Design review: a helical minibinder on a bacterial cytoplasmic protein

The binder covers a mostly helical surface of the target, and that surface has two characters. One part is basic, lined with arginines and lysines. The other is greasier, built from aromatic and aliphatic side chains with an acidic residue among them. The target is a cytoplasmic protein from bacteria, and the binder is a 93-residue helical minibinder. Every structure and every binding outcome below was computed; nothing was measured.

Target sequence: MKISVDDVKPAIMRLKRARGQLDAVIAGLENENECHDVITQLAAVSKAIDRAGYLVIATGMKQCYSGGIDIDSEHLEKMFLSLA

Starting binder sequence: SAVEVAVRLFEKAPNADAALFGFEVIRQGDSREEQKEIVRSILDLLRDNPELLERFVENVRENYEEMRRNGQLDENDIRAIEALEEVYAEVLQ

Folding the sequences together gives this model.
Amino acid sequence: MKISVDDVKPAIMRLKRARGQLDAVIAGLENENECHDVITQLAAVSKAIDRAGYLVIATGMKQCYSGGIDIDSEHLEKMFLSLA
Amino acid sequence: SAVEVAVRLFEKAPNADAALFGFEVIRQGDSREEQKEIVRSILDLLRDNPELLERFVENVRENYEEMRRNGQLDENDIRAIEALEEVYAEVLQ
């Protein structure tokens, strides 16, 4: 399954935002910031990464079905489970 | 279809991750009306299990609120949650 960059651009943007937030988490740990705030921010980064993955899977399903390409739903379920 | 996969995943494990995936499927609609049609399809497949239908909506709401607090939403997310709430209100009538 091959997905064009244009179709997954929102997922790319989510990952880029998460990368910046991860840098802030790292800086917070290096600067001994409040532990609760750093962990809360880290949890948000983890969730953003998961969302990007789910978006890629959902986009791939839409692209394949729209193009008349039948895709194995069991394969897609396995992709989801690898992220969850 | 994507809707069928999302519903099957949630039925197997009715948790936050499966609901989040369902929400990402709703996001694939290119307009509010298309997103509402996707929501109707999801909820229609769950109609014979009202407890599971309610749980899906609640998990999506909880995921959305968490992302909102963390500044993780875009305009498409906002449109999708509004589509969900509008359709769910129709189901409750």

In the starting model, the binder's helix 2 lay across the middle of the site. Its L20 and F21 sat against target Y54, with F21 also reaching I57, M61 and F80. Binder E24 and D77 both formed salt bridges with target R14 and R51, and binder E66 paired with K47. On helix 1, binder R8 and K12 paired with target E77, while L9 lay against E77 and F80. At the far end of helix 2, binder D30 paired with target K62. This design was the first template.

1. The first candidate carried D30N, in the loop that follows helix 2. It was predicted to be tolerated, with no real change from the template, which stayed in place. D30 had formed a salt bridge with target K62; the model gave N30 no dependable position. Asparagine has no charge to offer a lysine, so this exposed ion pair probably contributed little to predicted binding.

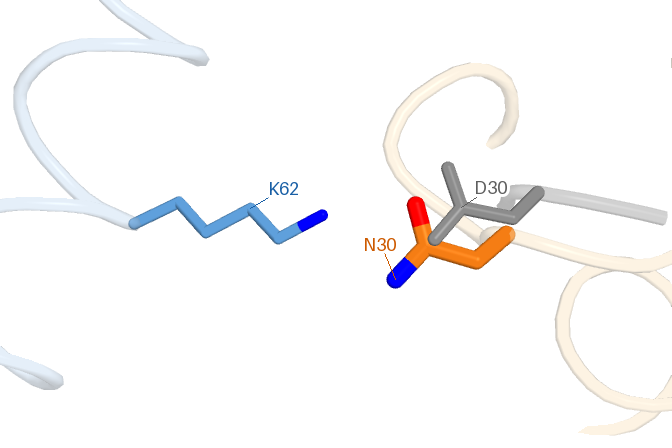
D30N, with the old side chain in gray, the new one in orange and target K62 in blue. In every panel, a dashed line is a polar contact in that particular model; the text counts only contacts that most of the models share.

2. The next candidate put a large aromatic at the same loop position, D30Y. By the score it was level with the template, which was kept. In place of the salt bridge, Y30 made a hydrogen bond to target K62 and rested against it. A tyrosine can offer both polarity and surface to a lysine, which may be why losing the acid cost nothing noticeable.

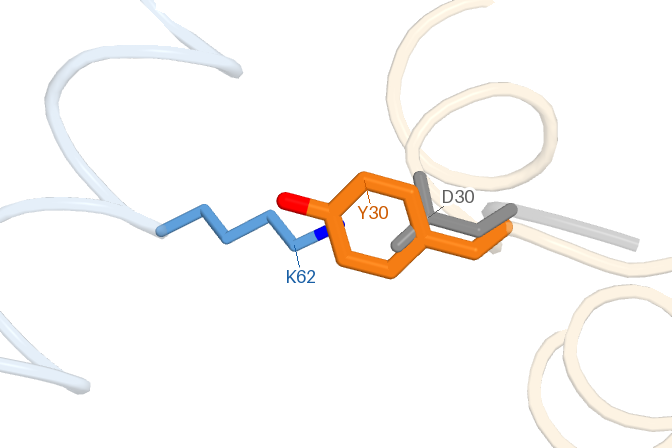
D30Y beside target K62.

3. This candidate joined a mutation on helix 2 to one in the loop before helix 5: L20F/Q72L. The pair was predicted to be neutral, and the template did not change. L20 had lain against target K47, R51 and Y54. Q72 had bonded to target Q21 and, through its backbone, to R51. Neither new side chain was placed reliably, so the contacts cannot say how the balance was kept.

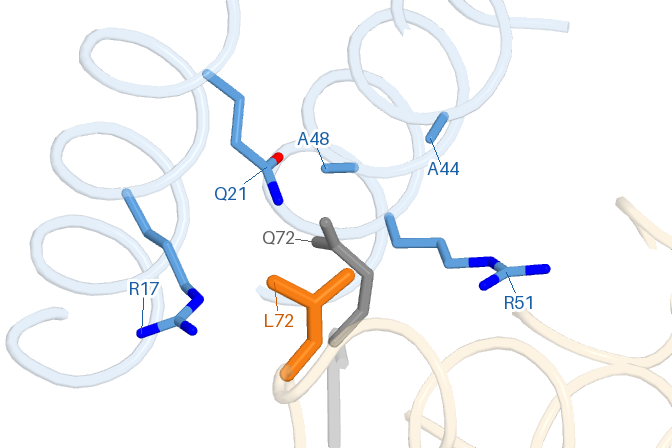
Q72L, drawn with target R17, Q21, A44, A48 and R51.

4. G71Q, in the same loop, was the only mutation here. It was expected neither to help nor to hurt, and the template stood. G71 had only grazed target R17, whereas Q71 made a hydrogen bond to R17 through its backbone. Elsewhere, the bond between binder D17 and target Y54 disappeared. Since the new bond came from the backbone, the glutamine side chain itself had no clear role.

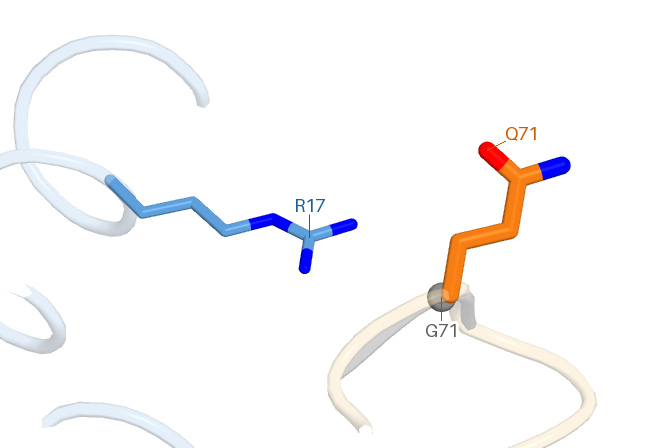
G71Q near target R17.

5. L20F was then modelled alone on helix 2. It too was comparable to the template and was not carried forward. The leucine's contacts with target K47, R51 and Y54 gave way to a phenylalanine without a trustworthy position. Both side chains are hydrophobic, so the exchange may simply have preserved the general character of the spot.

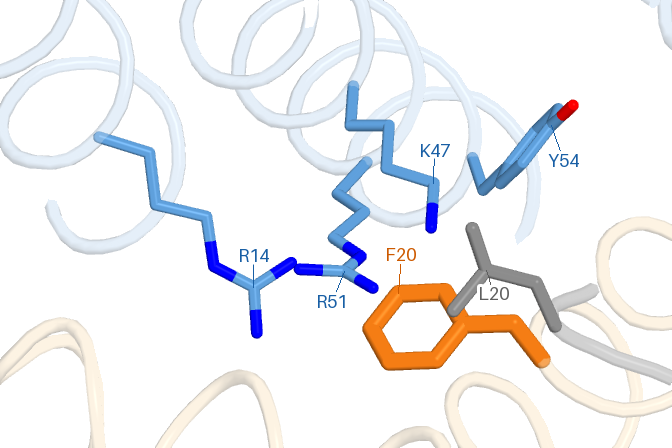
L20F, with target R14, K47, R51 and Y54.

6. Q28I/D30A changed the end of helix 2 and the loop beyond it. The pair was predicted to be tolerated, leaving the template as it was. I28 still touched target A58, added contact with K62, and kept its backbone hydrogen bond to K62. A30 had no lasting contact with the target, so the salt bridge was gone. Binder R27 gained contact with target L55, while D17 lost its bond to Y54. The added greasy contact may have offset the lost charge pair, though the two mutations were not separated.

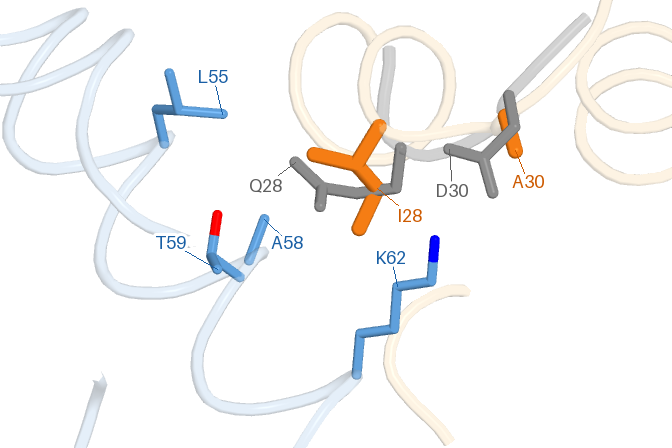
Q28I/D30A, with target L55, A58, T59 and K62.

7. E24F replaced an acid in the middle of helix 2 with an aromatic. The candidate was inferior by the score, and the template was retained. E24 had formed salt bridges with target R14 and R51 while lying against Y54 and L55. F24 could not be placed with confidence. Phenylalanine is hydrophobic enough for Y54 and L55 but cannot neutralize the arginines, which is a likely reason for the loss.

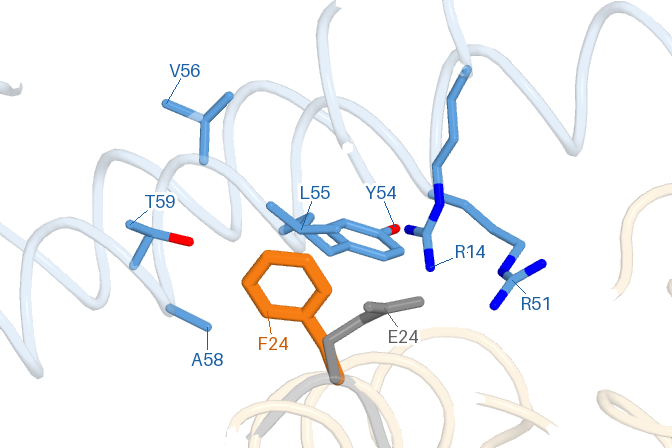
E24F laid onto the earlier design's pose, with target R14, R51, Y54, L55, V56, A58 and T59.

8. Q72L/D77K paired a loop mutation with one on helix 5. Together they were predicted to be damaging, so the template stayed. Q72 had bonded to target Q21 and, by its backbone, to R51; D77 had formed salt bridges with R14 and R51. Neither replacement had a settled place in the model. A lysine facing two arginines should repel them, which makes D77K the likelier culprit, but this candidate alone cannot prove it.

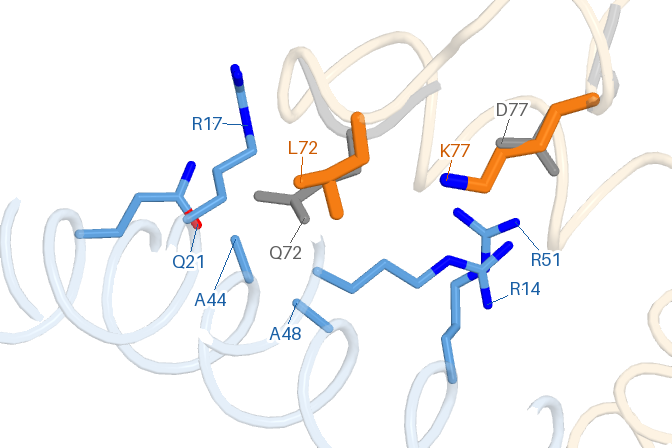
Q72L/D77K laid onto the earlier design's pose, with target R14, R17, Q21, A44, A48 and R51.

9. V25M/L73Y altered helix 2 and the loop before helix 5. The score put this candidate on a par with the template, and nothing was carried forward. V25 had only brushed target A58, while M25 rested on both A58 and M61. Position 73 had no steady target contact before or after. Binder A2 also gained contact with target Y65. The longer methionine fits a greasy patch, yet its extra contact brought no predicted gain.

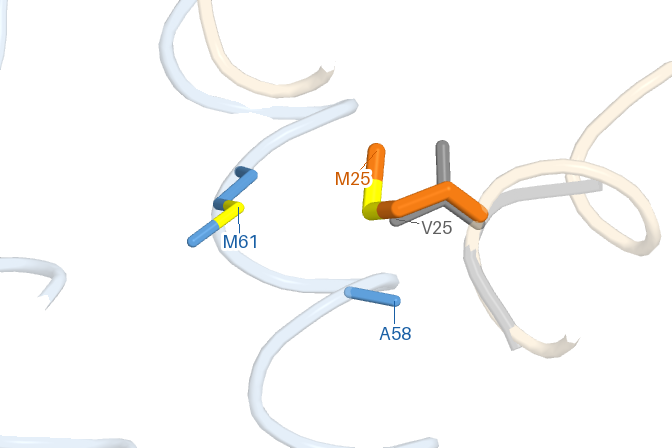
V25M against target A58 and M61.

10. D77N, on helix 5, removed a charge while keeping a side chain of similar size. It was expected to hurt, and the template was unchanged. D77 had formed salt bridges with target R14 and R51, and N77 was not held in any convincing position. With size nearly constant, the missing negative charge is the most plausible cause.

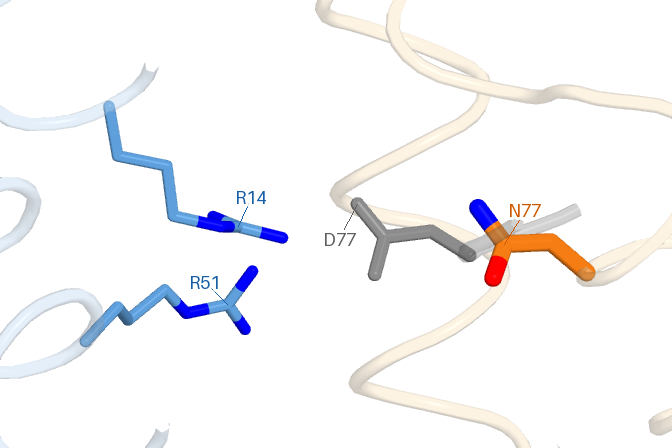
D77N, with target R14 and R51.

11. D77Y placed an aromatic at that same position. This was predicted to be damaging as well, and the template remained. The salt bridges to target R14 and R51 were lost, and Y77 settled nowhere the model could support. Tyrosine brings size and some polarity but no negative charge, which again suggests that charge is what these arginines reward.

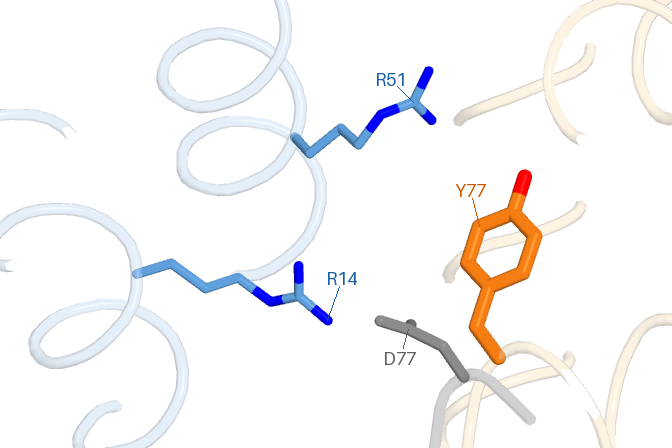
D77Y, with target R14 and R51.

12. L9Q/N63H combined a helix 1 mutation with one on helix 4. The candidate was inferior by the score, and the template held. L9 had lain against target E77 and F80, and N63 had bonded to K47; neither new side chain was modelled with any certainty. Polar glutamine is a poorer partner than leucine for F80, which may have contributed, but the share due to each mutation is unknown.

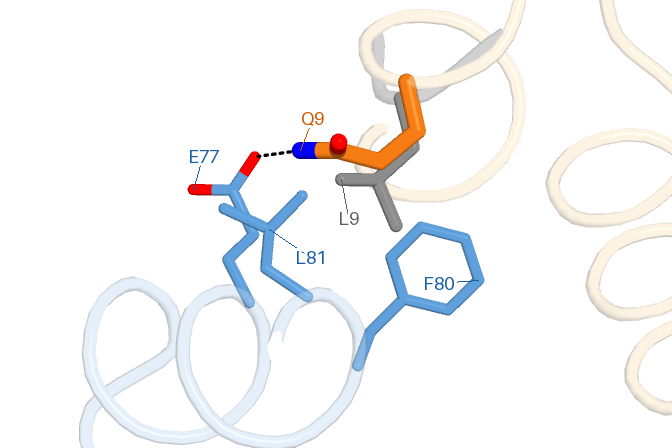
L9Q, with target E77, F80 and L81.

13. R8E reversed the charge of a helix 1 residue. It was predicted to be damaging, and the template was kept. R8 had formed a salt bridge with target E77, whereas E8 had no reliable placement. Setting an acid near an acid replaces attraction with repulsion, a simple and probable explanation.

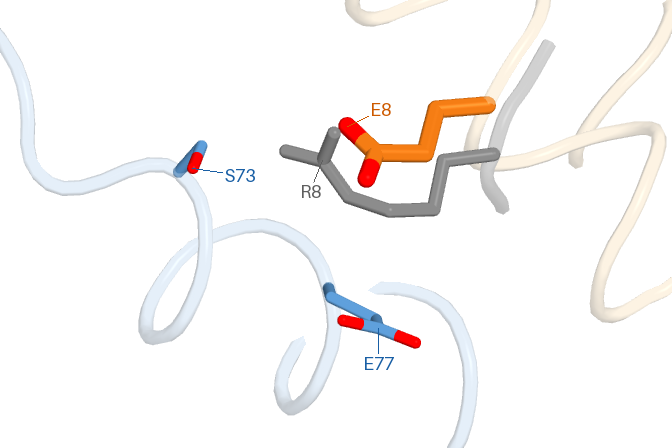
R8E, with target S73 and E77.

14. A2P/F21L changed the start of helix 1 and the middle of helix 2. This candidate was superior by the score and became the new template, carrying P2 and L21. P2 kept the contact with target M61 and added Y65. L21 still touched target Y54, I57 and F80 but gave up M61, and binder D17 came to rest on Y54. The smaller leucine may suit this greasy pocket as well as phenylalanine did, but the gain belongs to the pair, since neither mutation was modelled alone.

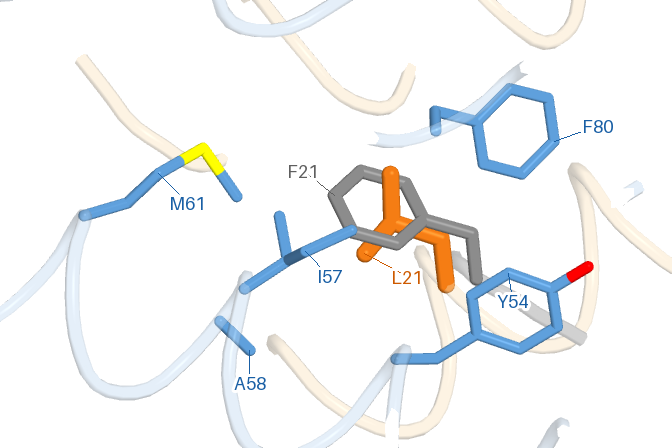
F21L, with target Y54, I57, A58, M61 and F80.

15. V25K/D30E was built on that new template, at the far half of helix 2 and the loop after it. It was predicted to be severely damaging, and the template did not move. V25 had lightly touched target A58 and M61, and D30 had paired with K62. Neither K25 nor E30 was placed securely. A charged lysine suits a greasy patch poorly, and D30E at least kept the acid, so suspicion falls on V25K without being confirmed.

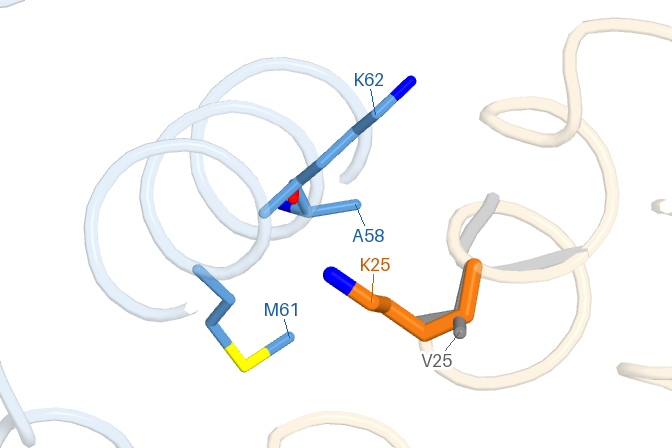
V25K laid onto the earlier design's pose, with target A58, M61 and K62.

16. V25A/N70F joined a trimmed side chain on helix 2 to an aromatic on helix 4. By the score the candidate was inferior, and the template stayed. A25 barely reached target A58. F70 lay against T40 and A44 and bonded to Q21 through its backbone. Binder Q72 gained a backbone bond to target R17 and a side-chain bond to the backbone of A44. In exchange, L21 lost Y54 and the backbone of G71 lost R17. These contacts do not clearly explain the drop, and the two mutations cannot be told apart.

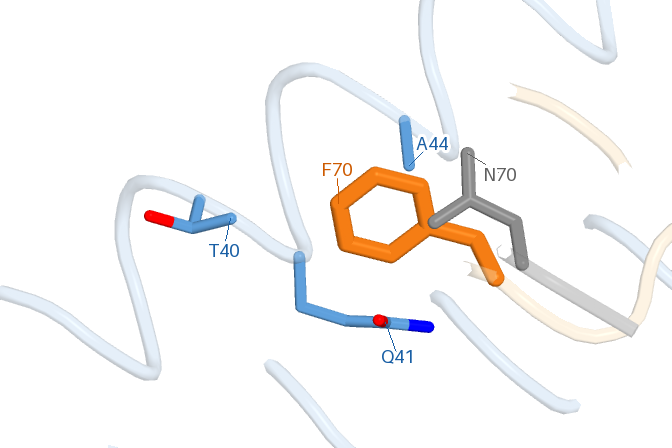
N70F, with target T40, Q41 and A44.

17. A13H was a single mutation in the loop between helices 1 and 2. It was predicted to be advantageous and entered the template. A13 had no steady contact with the target, while H13 made a hydrogen bond to E77 and rested on F80. Around it, binder P2 and V5 reached target I71 and A18 reached F80, though L21 let go of F80. Histidine is both polar and aromatic, which plausibly suits an acid sitting next to a phenylalanine.

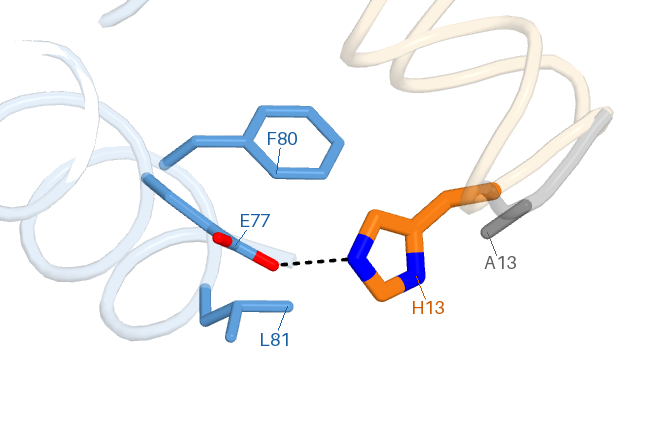
A13H, with target E77, F80 and L81.

18. L9I/L20Q changed one residue on helix 1 and one on helix 2. The candidate was far superior by the score and replaced the template. I9 kept the contacts with target E77 and F80, and Q20 kept those with R51 and Y54. Nearby, binder R8 gained a hydrogen bond to S73, L21 regained F80 and R27 touched L55. Meanwhile P2 and V5 lost I71, and H13 lost F80. Polar glutamine may be comfortable beside an arginine, but the contacts do not account for so large a gain, and the pair was never split.

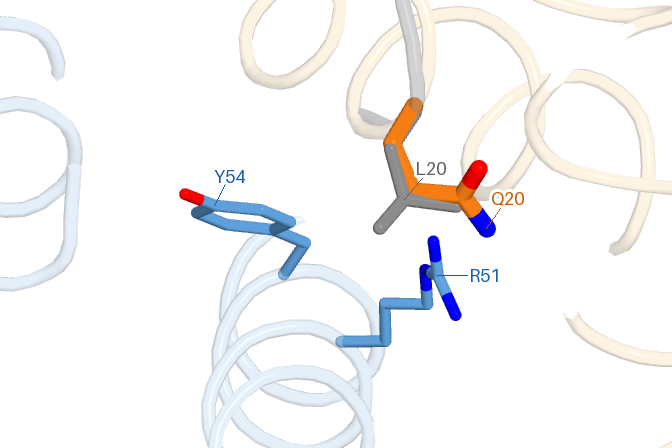
L20Q, with target R51 and Y54.

The best design overall was this last template, which carried A2P/L9I/A13H/L20Q/F21L relative to the start and was predicted to be far superior to it.

Final binder sequence: SPVEVAVRIFEKHPNADAAQLGFEVIRQGDSREEQKEIVRSILDLLRDNPELLERFVENVRENYEEMRRNGQLDENDIRAIEALEEVYAEVLQ

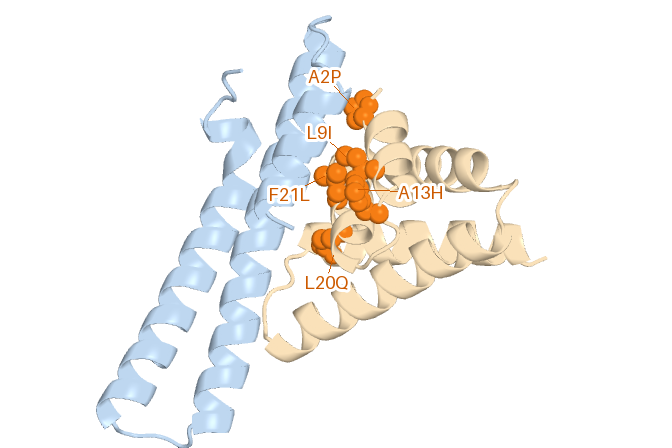
The whole final complex, with the target in pale blue, the binder in pale orange and the side chains that differ from the start as orange spheres.

What this target wants from a binder, as far as the predictions go, is charge of the right sign at a few points and modest greasy side chains between them.

The firmest lesson concerns the basic patch. The predictions favored an acid at binder position 77, facing target R14 and R51: asparagine and tyrosine were each damaging alone, and lysine was damaging alongside Q72L. An acid at position 24 was also favored, though only phenylalanine was tried there. Near target E77 the sign flips. Arginine was preferred at position 8 over glutamate, and histidine at position 13 improved on alanine.

The greasy part calls for aliphatic side chains. At position 9, leucine and isoleucine both served against target F80, while glutamine appeared only in a losing pair. At position 21, leucine belonged to a winning pair, so a large aromatic was not essential against Y54, I57 and F80. Position 25, near A58 and M61, accepted methionine in a neutral pair; lysine there is best avoided, and alanine is doubtful, although both verdicts come from pairs.

Other positions were more forgiving. Position 20 accepted phenylalanine, and glutamine there was part of the largest gain. Position 30 did not need its acid, since asparagine and tyrosine were tolerated despite the salt bridge to K62. G71Q made no difference, and Q72L was neutral in one pair and damaging in another that also lost D77. Phenylalanine at position 70 remains unproven, because it was modelled only with V25A.

For the next design, the predictions favor keeping the acids that face R14 and R51, keeping R8 and H13 near E77, and testing the mutations of each winning pair separately.